Reshaping a minibinder against a DUF4252 protein

The surface we are covering combines an exposed strand edge, neighbouring loops and a stretch of helices. It belongs to a DUF4252 domain-containing protein from Verrucomicrobiaceae, and our minibinder lays a strand along that edge with helices alongside. Every structure and binding change here comes from a prediction model, and none is measured.

Target: MNARFFFNTAMAAAILACAPAIKAQTTLKADHPTAAVVNKYLVAIVEQDWTTAAGMIFPVSLESRQQKMSQALKSSPTMTEEAARLKLLGLKEISELEKLTPQEAYVADRKAVYSRMPIAPDVIKKKKESLKINILGLIPENDGKIVHAIVRTNQETNDTGISELLLISMIQDKTNTAKWFINPDMQQPIATPIGGAAPAPAPAAP

Starting binder, our first lead: DFRFLIDALKNPNSGGRTVFMTEEAEEKYEKAIEKLEKAKSDDELEEALLEMIPTNDAARMIIFSYFRF

Here is the predicted structure of the unmutated complex.
Amino acid sequence: MNARFFFNTAMAAAILACAPAIKAQTTLKADHPTAAVVNKYLVAIVEQDWTTAAGMIFPVSLESRQQKMSQALKSSPTMTEEAARLKLLGLKEISELEKLTPQEAYVADRKAVYSRMPIAPDVIKKKKESLKINILGLIPENDGKIVHAIVRTNQETNDTGISELLLISMIQDKTNTAKWFINPDMQQPIATPIGGAAPAPAPAAP
Amino acid sequence: DFRFLIDALKNPNSGGRTVFMTEEAEEKYEKAIEKLEKAKSDDELEEALLEMIPTNDAARMIIFSYFRF
């Protein structure tokens, strides 16, 4: 009796059958474990809790990062510059860096970087109190062993506000499937200078 | 190497980042950018950058966005 409805349905089906297939990944639910992981990581960064952050980063990435730190020190132009870089890390010689765990090397580096940019305690407090983390999506890849978080963050001080759209990638531990790591290797290195020719994405920690 | 940091400071609203400043903060920030642009040597540029960072909340927040990992 309603041929108009059948015609519209058949026309829509025919059009869809002729179109190339377009596939999009289904987003994960908001209670997926990676939501808590990305939230905890971003809070640790804002609080400058480098020990917590280091424990959340993929161990292979931290190992690679430590090796790049050692190579950068060995490539210092002068012994004076090498010594200055070591001093910022709280070290006397390159061999001390190589004896650190990958997590300890990360912590030493983060402390060195942020010590060059001291922040008033009240500014840190304002940023922490204003921090808003809105997870817009959790996108699975590799049979759900990889998750990409699309995150909107907001932070404020007395006179400045910042809004950022972030991609935070995570990888599931091979043996403990409840454990997830932040994996910076799955995105552009943040501290890489203007990327030259499209190199393989190796994590180059500053 | 401070070159990418200086480029980031000259372009606060880029890379998925939006920065909001009060009028007073914006005037202070613009004066700091002018000092960076007037620098004629690497030493002058580094001096201007090291002055800007502790005195401008926006400068620190922009720079820290690049050191999150």

Mutations are always in the binder. We begin with I63V, at a helical isoleucine resting on target M117. The predicted effect on binding is neutral, so the lead stays. Valine still reaches M117, so the lost carbon appears dispensable.

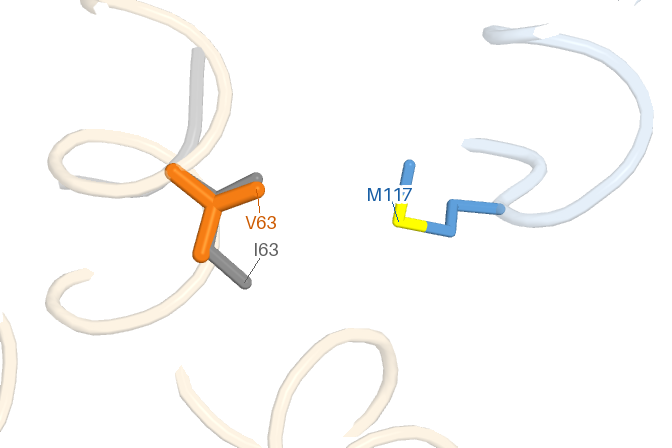
I63V beside target M117, with the old side chain gray, the new one orange and target residues blue. Only one of the repeated predictions is pictured each time, with dashes for its possible hydrogen bonds; the discussion ignores those that don't recur across predictions.

F69K changes the terminal phenylalanine, which lies against target Y41, I168, I182, P184 and Q187. This variant seems, by prediction, to bind less strongly than the current lead. Lysine leaves that patch and only grazes target R116, probably because a charged chain suits the largely hydrophobic surface poorly.

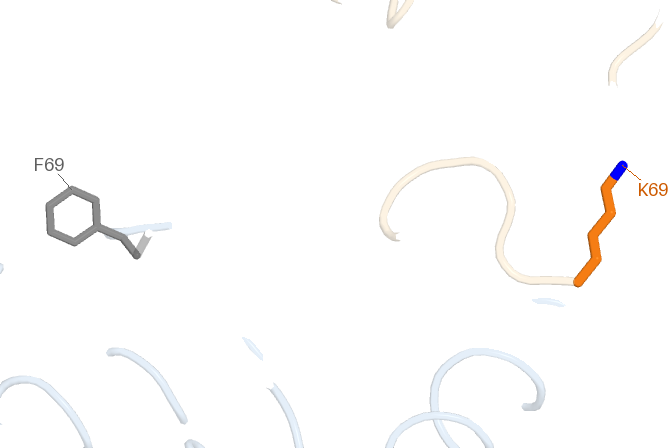
F69K, with the old binder laid onto the new pose and no target residue near enough to draw.

Next is V19T+F20Y+A58H+F67Y. Originally V19 touches target I162, F20 pairs backbones with target G161, A58 brushes target T160, and F67 meets target R110 and V113. Predicted binding is diminished. T19 keeps its contact, Y20 hydrogen-bonds to target E156, H58 leans on T160, and Y67 shifts toward target T192 through I194. Binder I63 loses target M117, but we cannot single out a cause.

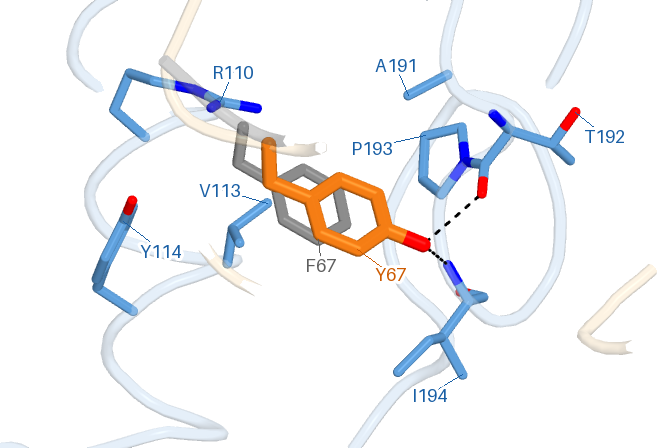
F67Y among target R110, V113, Y114 and A191 through I194.

V19S alters only the strand valine against target I162. It is worth a look because it greatly impairs predicted binding. The model cannot place this binder confidently. Threonine kept the contact, so a branched, strand-favoring side chain may matter here.

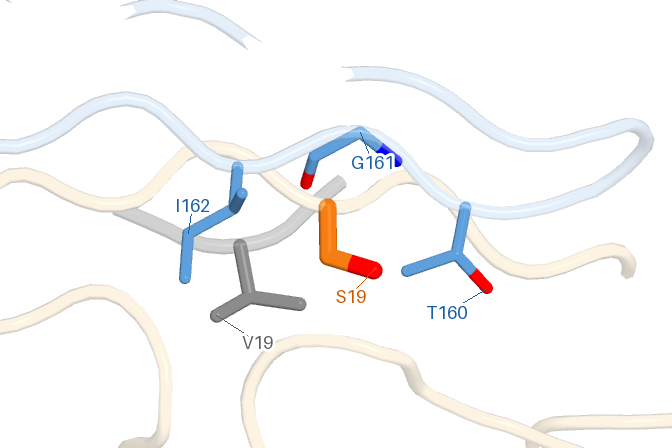
V19S laid onto the earlier pose, near target T160, G161 and I162.

T18F changes the threonine whose backbone pairs with target S163. The predicted effect is strongly unfavorable, with no reliable pose. A backbone contact does not explain this, though the side chain may help hold the strand in shape.

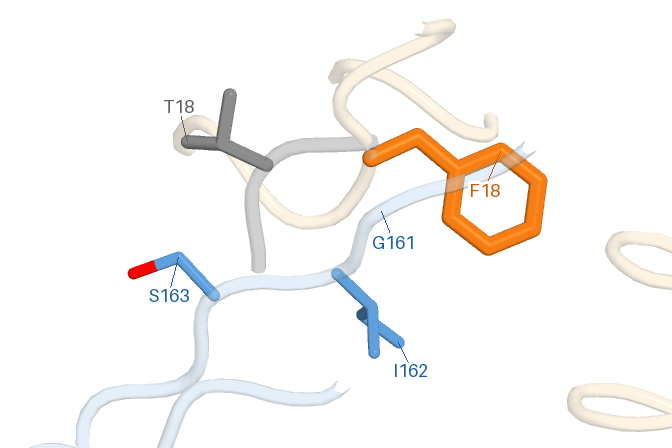
T18F laid onto the earlier pose, near target G161, I162 and S163.

D57S replaces a helical aspartate that hydrogen-bonds to target T157 and sits close to target D159. It appears to bind more strongly in the model, and becomes the current lead. Serine only skims that loop, while binder R60 gains target V123. Relief of repulsion between the two aspartates is the likely benefit.

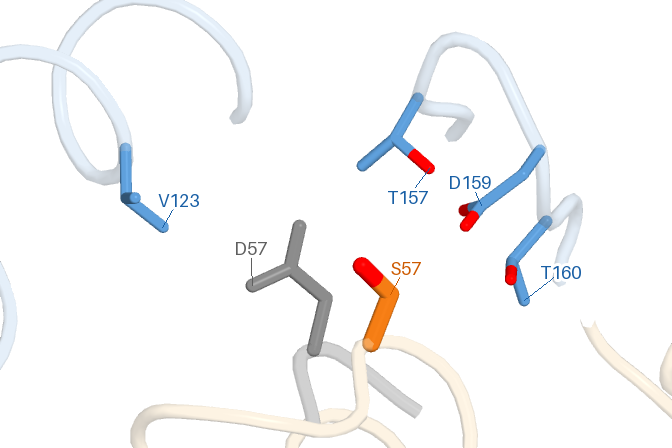
D57S with target V123, T157, D159 and T160.

Now take F20S+A58Y+S65Y+F69V. In the lead, F20 pairs with target G161, A58 and S65 graze target T160 and E164, and F69 covers target Y41, L42, I45 and I168. Predicted binding is sharply diminished, and no dependable pose emerges. Crowding by the tyrosines or loss of the terminal ring could each contribute.

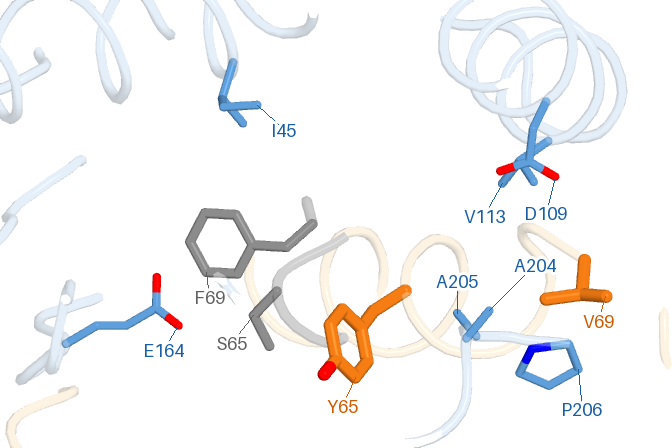
F69V and S65Y laid onto the earlier pose, near target I45, D109, V113, E164 and A204 through P206.

R17E reverses the charge of a strand arginine lying across target I162 and E164. This one severely impairs modelled binding. The placement becomes uncertain, plausibly because the new glutamate repels E164.

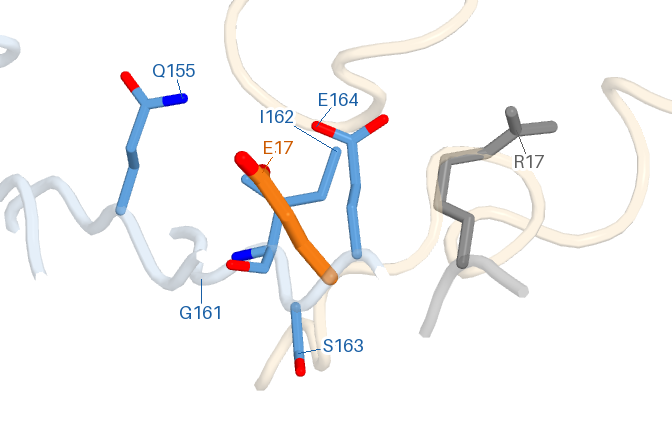
R17E laid onto the earlier pose, near target Q155 and G161 through E164.

F64A removes a helical ring nestled against target Y114, M117 and I119. Its computed effect is strongly unfavorable, again without a trustworthy pose. In this lead, the ring's hydrophobic packing apparently goes unreplaced.

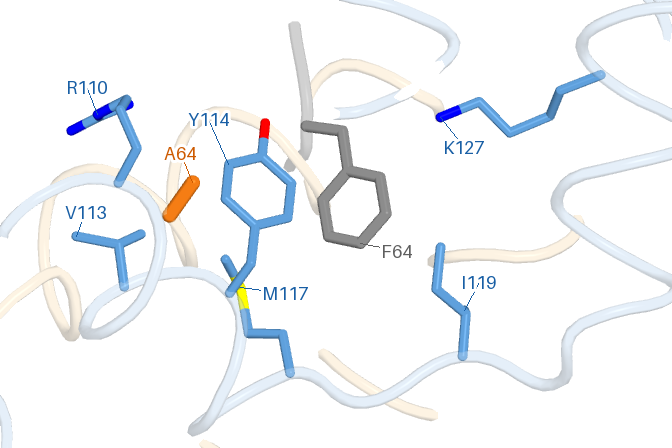
F64A laid onto the earlier pose, near target R110, V113, Y114, M117, I119 and K127.

T18A puts a small side chain on the residue paired with target S163. The model suggests far weaker binding than the current lead and settles on no convincing pose. Since large and small replacements both fare badly, threonine's branched shape or hydroxyl may be what counts.

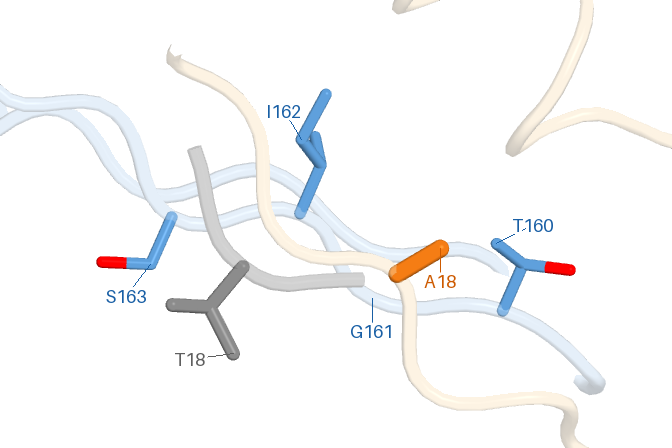
T18A laid onto the earlier pose, near target T160 through S163.

L50D changes a helical leucine that just brushes target R116 and M117. Predicted binding is preserved, and we keep the lead. Aspartate finds no lasting partner, and binder E46 loses its salt bridge to R116. Position 50 looks peripheral.

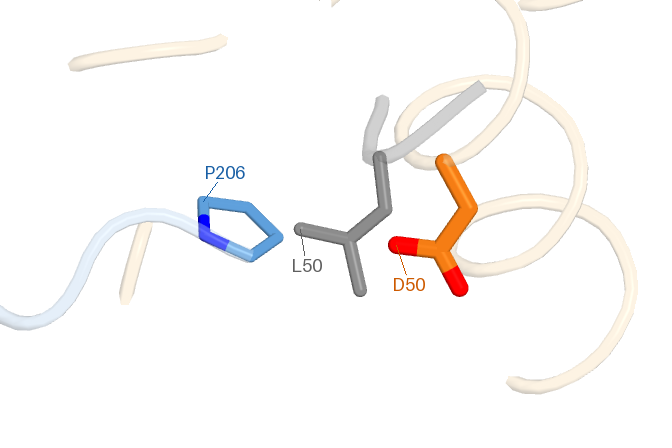
L50D, with the old binder laid onto the new pose and target P206 drawn.

R60H replaces a helical arginine resting on target I119 and V123. It improves predicted binding, so we carry it forward with D57S. Histidine keeps I119 and hydrogen-bonds to target K127, while binder S57 gains a hydrogen bond to target T157. A mostly neutral ring probably suits a neighbouring lysine better than a positive arginine does.

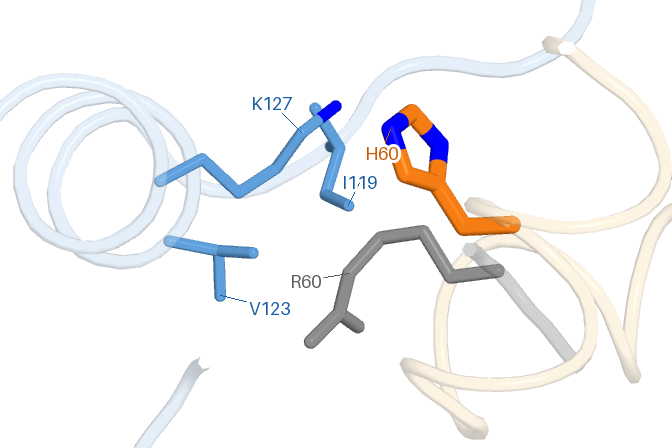
R60H with target I119, V123 and K127.

Consider D7E+A25K+I53A+F64A. D7 has no regular partner, A25 touches target D159, I53 touches target M117, and F64 covers target Y114 and M117. The predicted effect is strongly unfavorable. K25 forms a salt bridge with D159 and A53 still reaches M117, but A64 offers only a backbone hydrogen bond to Y114, and binder S57 loses target T157. Thinner hydrophobic packing may be responsible, though these mutations are not separated.

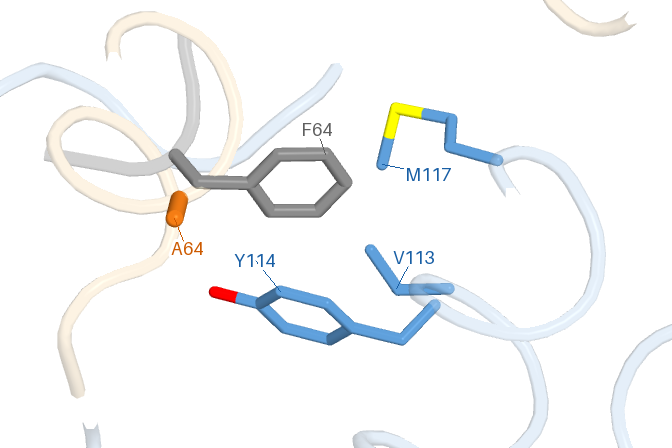
F64A with target V113, Y114 and M117.

L50F enlarges the leucine, which now rests on target M117. It seems, in the model, to bind about as strongly as the current lead, and is set aside. The ring adds target R116, but this position again looks tolerant.

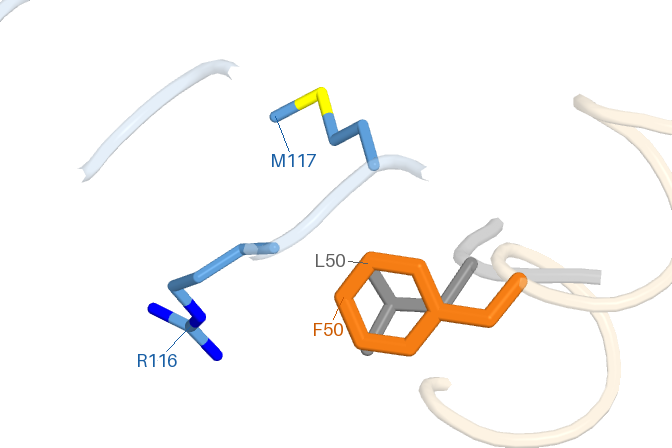
L50F with target R116 and M117.

Then comes F4W+R17G+S57Y+R68H. F4 makes no consistent contact, R17 lies on target I162 and E164, and S57 bonds to target T157. R68 forms a salt bridge with E164, touches target L166 and bonds through its backbone to target Y41. Predicted binding is greatly diminished, leaving the pose unresolved. Glycine may loosen the strand or tyrosine crowd the target loop, but neither is tested alone.

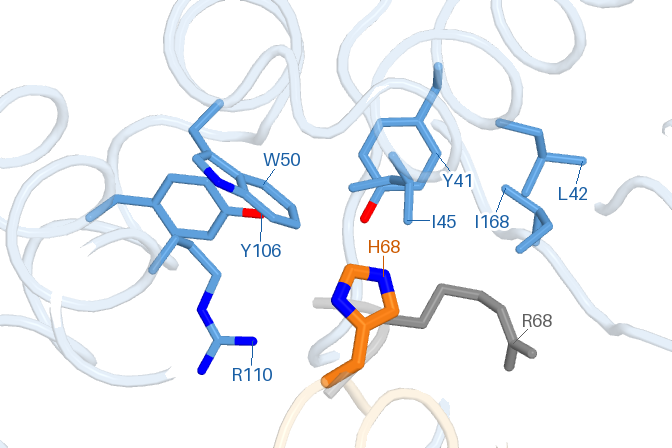
R68H with target Y41, L42, I45, W50, Y106, R110 and I168.

P54R replaces a proline at the fringe of target P118. It does not appreciably move predicted binding, so the lead stands. Arginine also only grazes P118, suggesting little is at stake here.

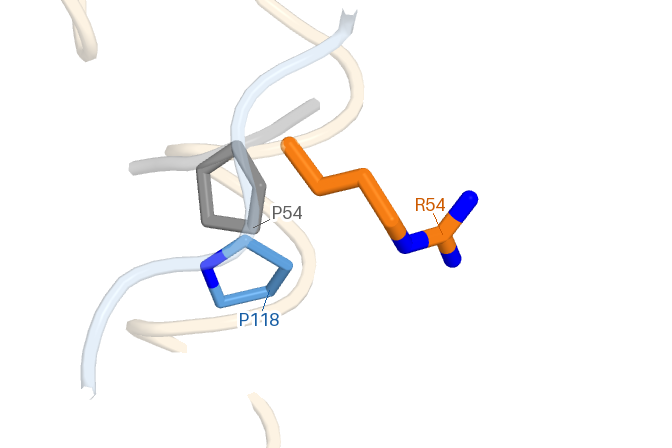
P54R beside target P118.

Now F20V+L50F+F64A+R68I. F20 pairs with target G161, L50 touches target M117, F64 covers target Y114 and M117, and R68 engages target Y41, E164 and L166. The predicted effect is favorable, and this becomes the current lead. V20 keeps the pairing, F50 rests on target R116, and A64 just skims target Y114 and K127. I68 retains Y41 and L166 but gives up the salt bridge, while binder S65 now hydrogen-bonds to E164. Binder M21 gains target T160, and the F69 backbone bonds to target Y106. No mutation can take sole credit, and the contacts do not explain why F64A is tolerated here. Its cost evidently depends on context.

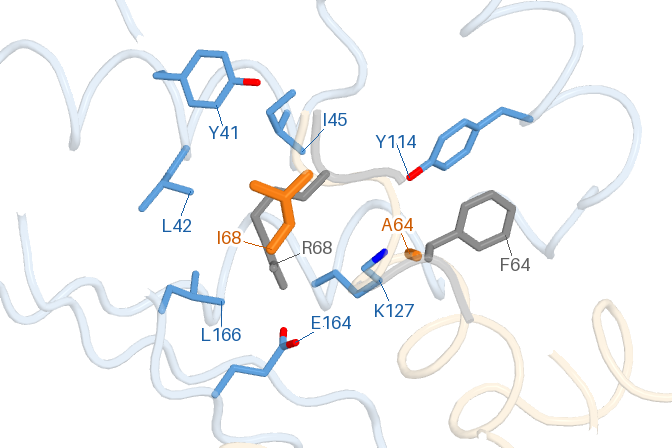
R68I and F64A with target Y41, L42, I45, Y114, K127, E164 and L166.

Our best design is therefore F20V+L50F+D57S+R60H+F64A+R68I, with a confidently modelled interface and far better predicted binding than the start.

Final binder: DFRFLIDALKNPNSGGRTVVMTEEAEEKYEKAIEKLEKAKSDDELEEALFEMIPTNSAAHMIIASYFIF

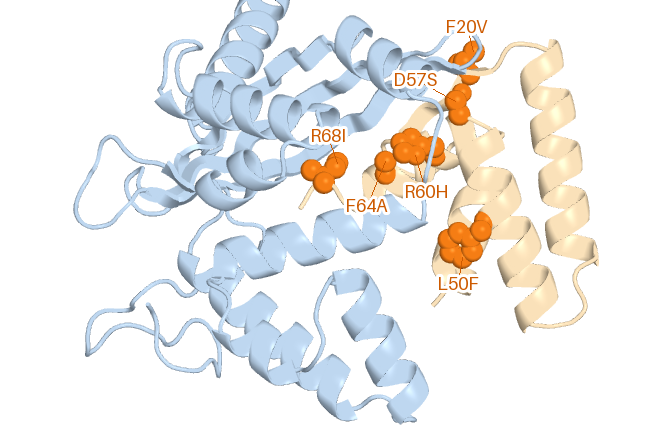
The final complex, with the target pale blue, the binder pale orange and side chains that differ from the start as orange spheres.

So what does this target want? The predictions favor a binder strand paired along target D159 through L165, with R17 beside target E164, threonine at 18 and valine at 19 against target I162. They favor a small, uncharged polar residue at binder 57 near target T157 and D159, histidine at 60 beside target K127, and phenylalanine at 69 on the patch around target Y41 and I168.

They argue against acidic side chains at binder 17 or 57, lysine at 69, serine at 19, and alanine or phenylalanine at 18. Binder positions 50 and 54 look forgiving, and 63 accepts valine. Removing the ring at 64 is favored only in the company of F20V, L50F and R68I, so we should treat those mutations as a set.